Designing a minibinder against an Aureivirga nuclear transport factor 2 family protein

The chemical problem at this site is to cover a cluster of aromatic and aliphatic side chains while also satisfying the polar groups among them and the charged residues around the edge. Burying greasy surface is favorable, but burying a polar group without a partner carries a cost. The target is a nuclear transport factor 2 family protein from Aureivirga, and the binder is a helical protein of 78 residues. All structures and binding effects here come from computer prediction, not from experiment.

Target sequence: MKEMNKAEEEVWKLEEKYWEVLTNLDLDSYLKLWDEELVAWPSWSENIRTKNEIGGSINFVKQGEFLEFSYTLKPYSVKQYDCVVISIYVVKYIFKNTVTNQIESSKSTRILHTWKKDNGAWKIIGGMNTDPV

Starting binder sequence: SDAEELKRELIRRFRRIVDRWIEEIGPDEAFERTLEDLLERFIAAFDDMDDDADDDDIREVHRTFMRRLNAKALESAF

Predicted complex (target, then binder):
């Protein structure tokens, strides 16, 4: 792994926090990492999405039952450009059946996040993911 | 039969969730196709069951597809 500067390390720790808060279903903390005026294009949508639209889809996680979410992260690039950091990595979603204690399914996606530091806090201002071929 | 009535009720419940989610997201062909495909697979799983399947078997198929729906919700995170 190449050496990261301070900003790059801060952003990578925030990426780790981002996925950890999702495993705890702490949707407020998850959404607070997104800038209010973000633009994003998730792979599940034909359209660019706003923060409220992204949050709406995740709220349906409460409709499920007996499923444990975990993840692994594989970083590919975390690079600073002035007040912006672009992180590029793969997340693997791992879904375990809590009754049988077996992995029921998994899926990987390639993520690009654009982070900007404003008033001492890093926020995601743009994002896009695509599933590997 | 009681089994067929249970299947119909569980399909109705699953469709209501799919319809609410599609309504919340708004027009989006890819998203709608993903959720409609999941519903179609759920219905097909009931069609593939043995004629002597009991209520527990039917409810387990439903739980499996509810878990898949939950996974789709979590996969929306990026």

At the start, the binder's first helix lies against target Ser57 and Phe60, the following loop meets the target loop around Ser45, and the third helix carries the C-terminus in among the target's aromatics. Each step mutates the running best and is compared with it.

Step 1, P27I+A73K, is predicted to weaken binding sharply. Binder Pro27, in the loop, had a backbone hydrogen bond to target Asn47, and Ala73, in the third helix, rested against target Phe60 and Val61. The mutant cannot be placed reliably, so its contacts are unknown. A long, charged lysine may suit that greasy patch poorly, but losing the rigid proline could also matter.

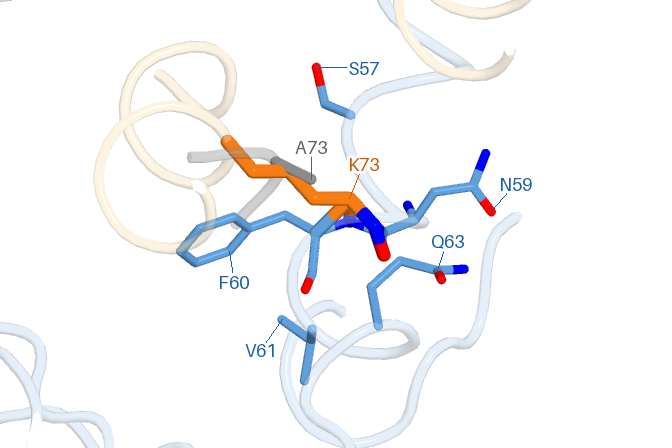
A73K near target Ser57, Phe60 and Val61, with the old side chain gray, the new one orange and target residues blue. Here and below, any dashes link polar atoms that lie close in one sampled model; the description keeps to bonds found in a majority of the models.

Step 2, A71S+E75T, leaves predicted binding about the same. In the third helix, serine touches target Phe95 as alanine did. Threonine stays against target Tyr93 and Phe95 but gives up the salt bridge to Lys107 and a backbone hydrogen bond to Tyr93. Those polar links seem dispensable in this pairing, and the starting design is retained.

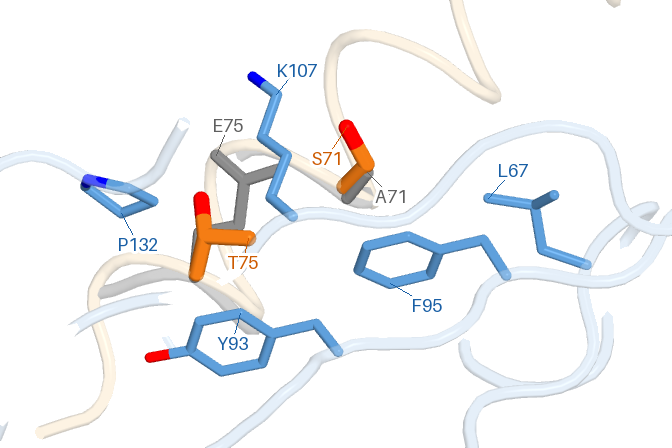
E75T and A71S with target Tyr93, Phe95 and Lys107.

Step 3, R63K, makes no appreciable difference to predicted binding and is set aside. Both side chains are long and positive, and both reach from the third helix to target Phe66.

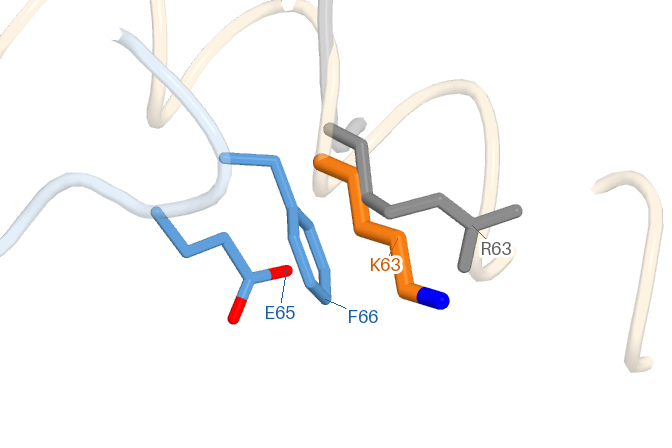
R63K beside target Glu65 and Phe66.

Step 4, S76M, is predicted to strengthen binding. Near the end of the third helix, serine touched target Trp44 and hydrogen bonded to Ser57. Methionine trades that hydrogen bond for nonpolar contact with Ser57, while keeping the contact and backbone hydrogen bond with Trp44. Its flexible, greasy chain probably fills the space better. Nearby, binder Ala73, Glu75 and Ala77 gain hydrogen bonds to target Ser57, Tyr93 and Tyr18, respectively, although binder Trp21 loses its bond to Ser57. This mutant becomes the running best.

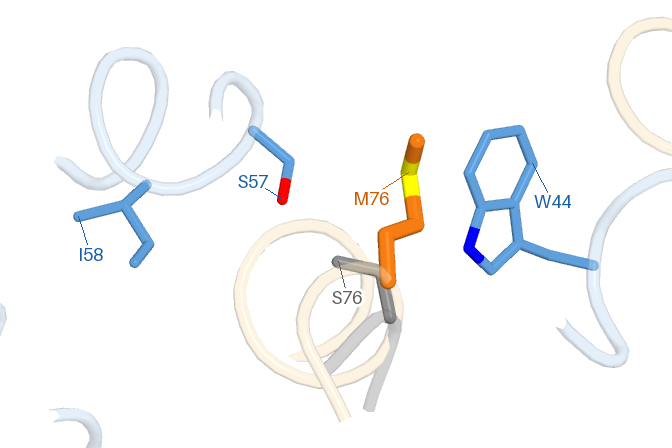
S76M with target Trp44, Ser57 and Ile58.

In step 5, D28S+M76R, binding is predicted to weaken greatly. In the binder loop, Asp28 had a salt bridge with target Arg49 and hydrogen bonds to Ser45, Asn47 and the Glu46 backbone; serine only grazes target Trp44. Arginine at 76 stays on Trp44 but loses Ser57, and brings charge where methionine was nonpolar. Either change could be costly.

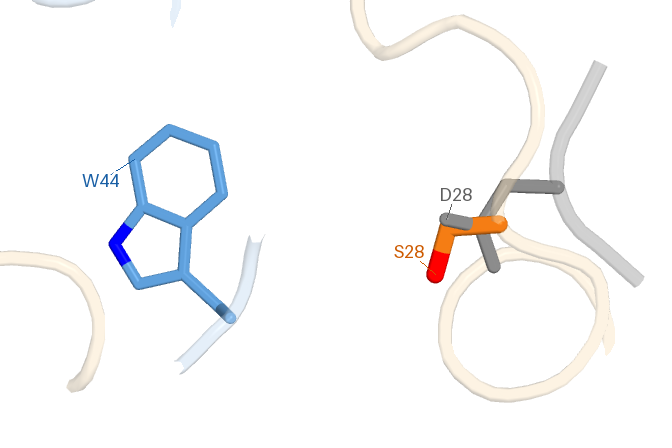
D28S near target Trp44, with the old binder superimposed on the new pose.

Step 6, R63L+F78Y, also gives a large predicted weakening. Leucine at 63 rests on target Phe66, which arginine only skimmed. At the binder's C-terminus, Phe78 now lies among target Trp19, Leu22, Phe69 and Tyr93, and tyrosine keeps those neighbors. The contacts do not explain the loss, though burying an extra hydroxyl is a possible cause.

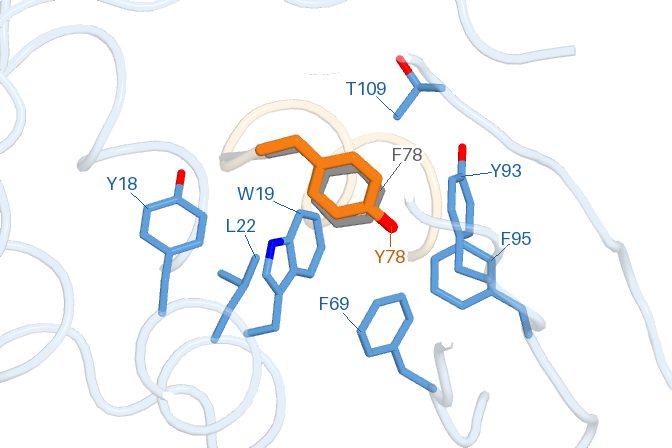
F78Y among target Trp19, Leu22, Phe69 and Tyr93.

Step 7, A30H+F78H, is predicted to weaken binding substantially. At 30, in the second helix, histidine adds a hydrogen bond to the target Ser43 backbone and leans on Trp44, where alanine made little contact. At 78, histidine keeps target Trp19 but loses Leu22, Phe69, Tyr93 and the backbone hydrogen bond to Tyr18. A smaller, polar ring may fill this pocket poorly, though the mutations are not separated.

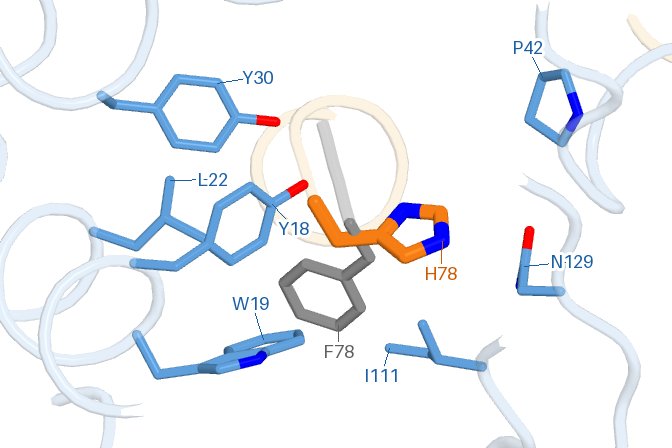
F78H with target Tyr18, Trp19 and Leu22.

With step 8, I17R+W21L, binding is predicted to strengthen. Both positions are in the first helix. Ile17 had no consistent partner in the running best, whereas arginine lies along target Phe60 and Gln63 and hydrogen bonds to their backbones. Leucine at 21 keeps tryptophan's contact with Phe60 and adds Ser57. Arginine is well suited to donating hydrogen bonds to exposed carbonyls, and the smaller leucine may let the helix settle closer. The credit belongs to the pair, and both enter the running best.

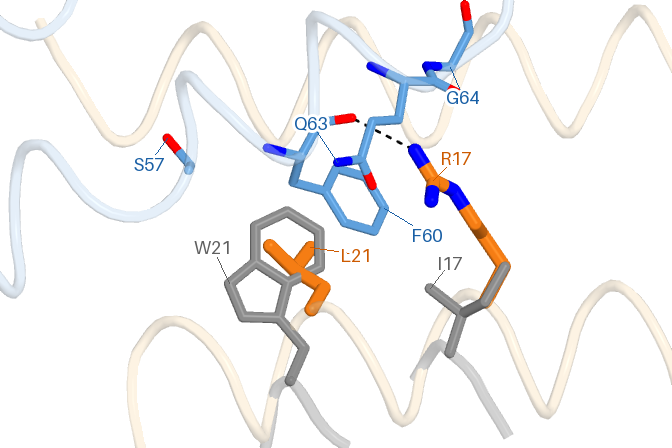
I17R and W21L against target Ser57, Phe60 and Gln63.

Step 9, I43E+R63K, has essentially no predicted effect on binding and is not kept. Position 43, in the second helix, has no regular target partner with either residue, and lysine at 63 merely brushes target Glu65, as arginine does.

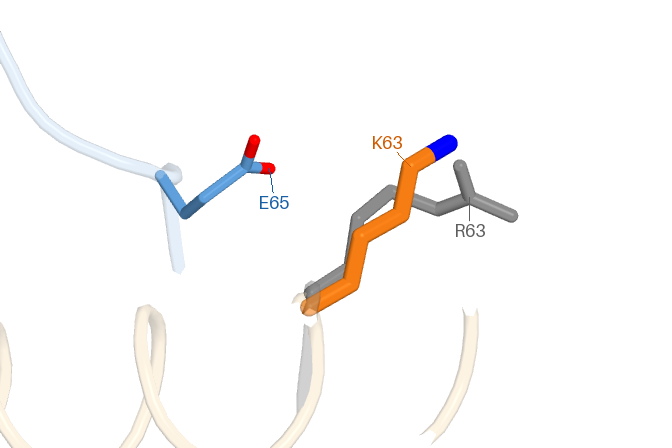
R63K near target Glu65.

Step 10, D28H, is predicted to weaken binding severely. Histidine still touches the target loop and hydrogen bonds to the backbones of Trp44 and Glu46, but the salt bridge to Arg49 and the hydrogen bond to Ser45 disappear. Because this mutation stands alone, the loss can be assigned to position 28. The likely lesson is that a compact carboxylate serves this loop in a way a mostly neutral ring cannot.

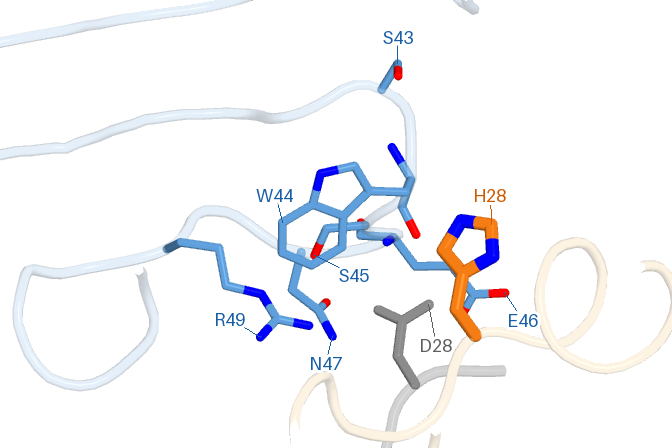
D28H with target Trp44, Ser45, Glu46 and Arg49.

For step 11, R20T+D28H, the prediction is again much weaker binding. Threonine in the first helix touches target Phe60, which Arg20 barely reached. Histidine sits against target Trp44, Ser45 and Glu46 without aspartate's hydrogen bonds or salt bridge. D28H alone caused a large drop, and threonine evidently does not rescue it.

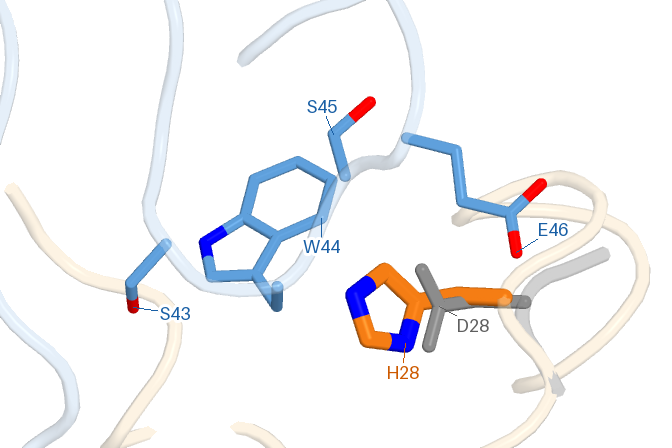
D28H beside target Trp44, Ser45 and Glu46, with the old binder superimposed on the new pose.

Step 12, E24Y+F78H, is predicted to weaken binding. In the first helix, glutamate hardly reached the target, while tyrosine covers target Gly56, Asn59 and Phe60 and hydrogen bonds to Gln63. Histidine at 78 gains a hydrogen bond to target Tyr93 but loses Phe69 and the backbone bond to Tyr18. The new tyrosine contacts may be outweighed by a poorer fit in the pocket.

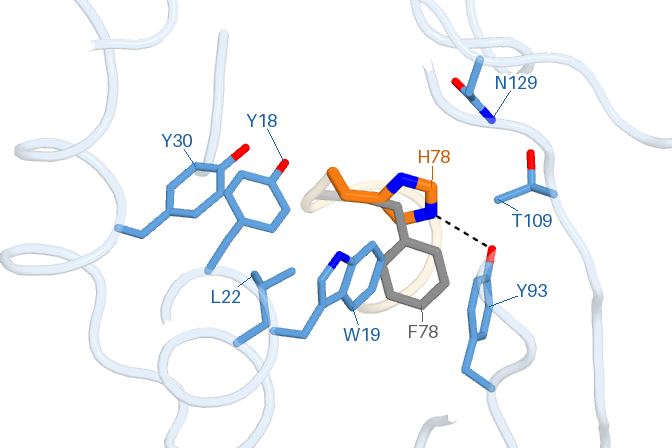
F78H among target Tyr18, Trp19 and Tyr93.

Weaker binding is also predicted for step 13, T64I+R67Q, in the third helix. Isoleucine reaches target Asn97, Val99 and Thr100, where threonine had no lasting contact. Glutamine hydrogen bonds to target Glu65 and Thr98 but gives up arginine's salt bridge with Glu104. The lost charge pair may matter in this acidic neighborhood, though neither mutation is tested alone.

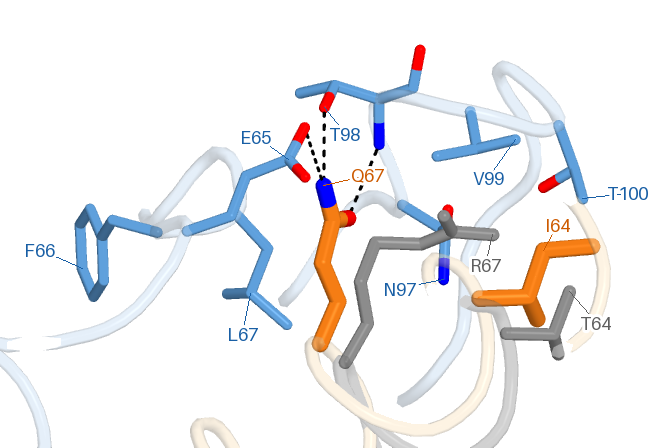
R67Q and T64I with target Glu65, Asn97, Thr98 and Val99.

Step 14 applies R63K alone to the present running best, and predicted binding holds level. Either side chain only skims target Glu65, so the swap alters little, and arginine stays.

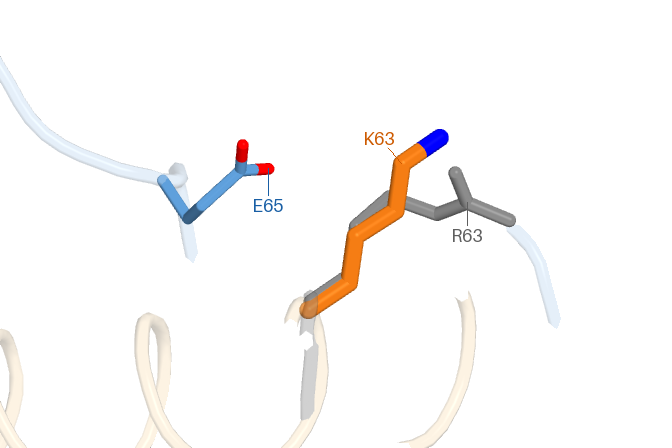
R63K alongside target Glu65.

Step 15, R17V+A77V, is predicted to weaken binding by a wide margin. Valine at 17 touches target Phe60, but its side chain cannot make arginine's hydrogen bonds. At the end of the third helix, valine at 77 adds contact with target Trp19 and Leu22, while its backbone hydrogen bonding switches from Tyr18 and Tyr30 to Tyr93. The branched side chain may displace the tip, but the loss could equally come from position 17.

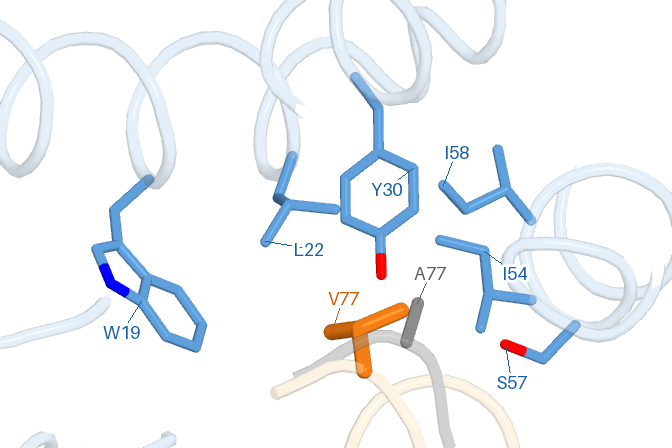
A77V among target Trp19, Leu22, Tyr30 and Ile58.

Step 16, A30K+N70S, leaves predicted binding roughly unchanged and is not adopted. Lysine at 30 gains a salt bridge with target Asp131 and a hydrogen bond to the Ser43 backbone. In the third helix, the shorter serine loses asparagine's hydrogen bonds to the target Val61 and Glu65 backbones. The gain and loss may cancel, or both may be minor.

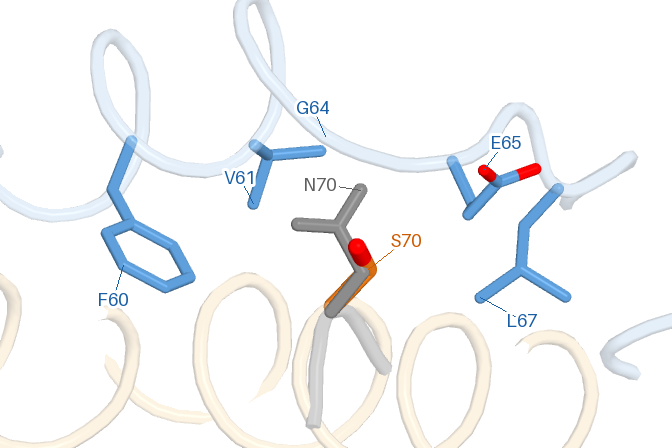
N70S near target Val61, Gly64 and Glu65.

Step 17, N70Y+F78L, brings a steep predicted weakening of binding. Tyrosine spreads over target Phe60, Val61, Gln63 and Gly64 without asparagine's hydrogen bonds. Leucine at 78 retains target Trp19 and Tyr93 but no longer reaches Phe69. Excess bulk at 70 or an underfilled pocket at 78 could be responsible.

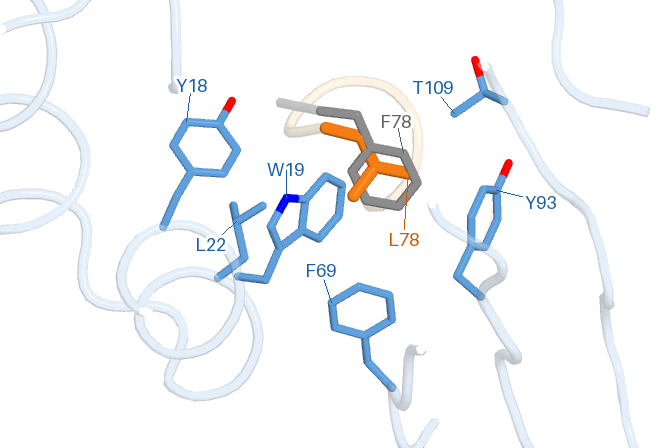
F78L with target Trp19, Phe69 and Tyr93.

Step 18, R20A, scarcely moves predicted binding. Arginine only grazed target Phe60 and Gln63, and alanine still grazes Phe60, so the long side chain appears to contribute little. The running best is unchanged.

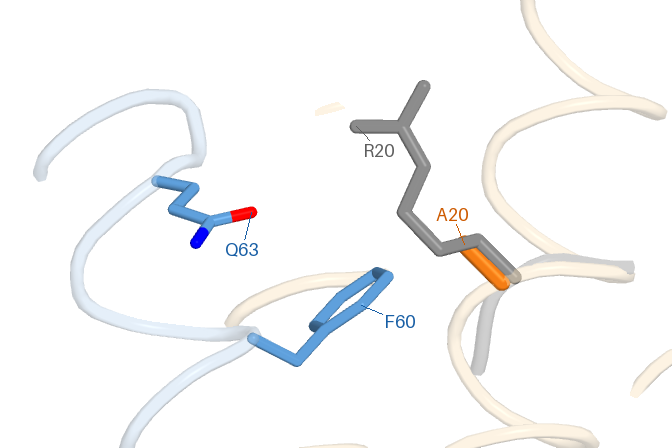
R20A near target Phe60 and Gln63.

Step 19, L74I, is predicted to weaken binding. In the third helix, isoleucine keeps leucine's contacts with target Phe69 and Phe95 and adds Val61 and Tyr93, while the hydrogen bond from binder Glu75 to Tyr93 shifts to a backbone one. The two residues are isomers, so shape is the probable cause: branching next to the backbone is less favorable in a helix and may alter how this one sits.

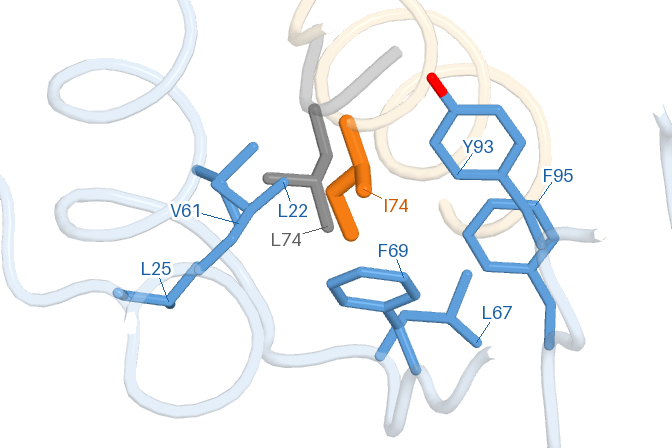
L74I among target Val61, Phe69, Tyr93 and Phe95.

The overall best design is the one from step 8, carrying I17R+W21L+S76M. It is predicted to bind far more strongly than the starting design, and its interface is modelled with confidence.

Final binder sequence: SDAEELKRELIRRFRRRVDRLIEEIGPDEAFERTLEDLLERFIAAFDDMDDDADDDDIREVHRTFMRRLNAKALEMAF

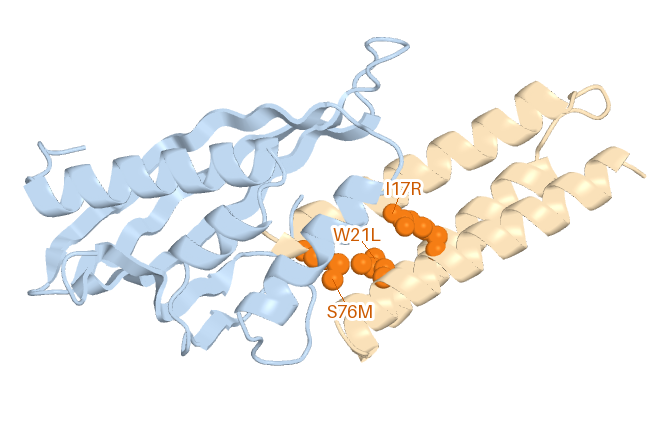
The final complex, with the target pale blue, the binder pale orange and the side chains that differ from the start as orange spheres.

For this target, the predictions favor a helix tip with closely fitted nonpolar side chains, supported by specific polar contacts. Single mutations give the clearest guidance: Asp28 facing target Ser45 and Arg49, Met76 against target Trp44 and Ser57, and leucine rather than isoleucine at 74, against target Phe69 and Phe95. Binder Arg17 and Leu21 are favored together around target Phe60. Paired mutations suggest, less firmly, keeping Phe78 in the aromatic pocket, small alanines at 73 and 77, and Arg67 opposite target Glu104. Every design that replaces Phe78 fares worse, though each has another change too. Binder positions 20, 43 and 63 tolerate at least some substitutions.

The predictions argue against removing the negative charge at 28 and, more tentatively, against placing charged or polar groups at 73, 76 or 78 or bulk at 70. Extra contacts alone do not ensure stronger predicted binding; shape and chemistry have to suit the place where they are made.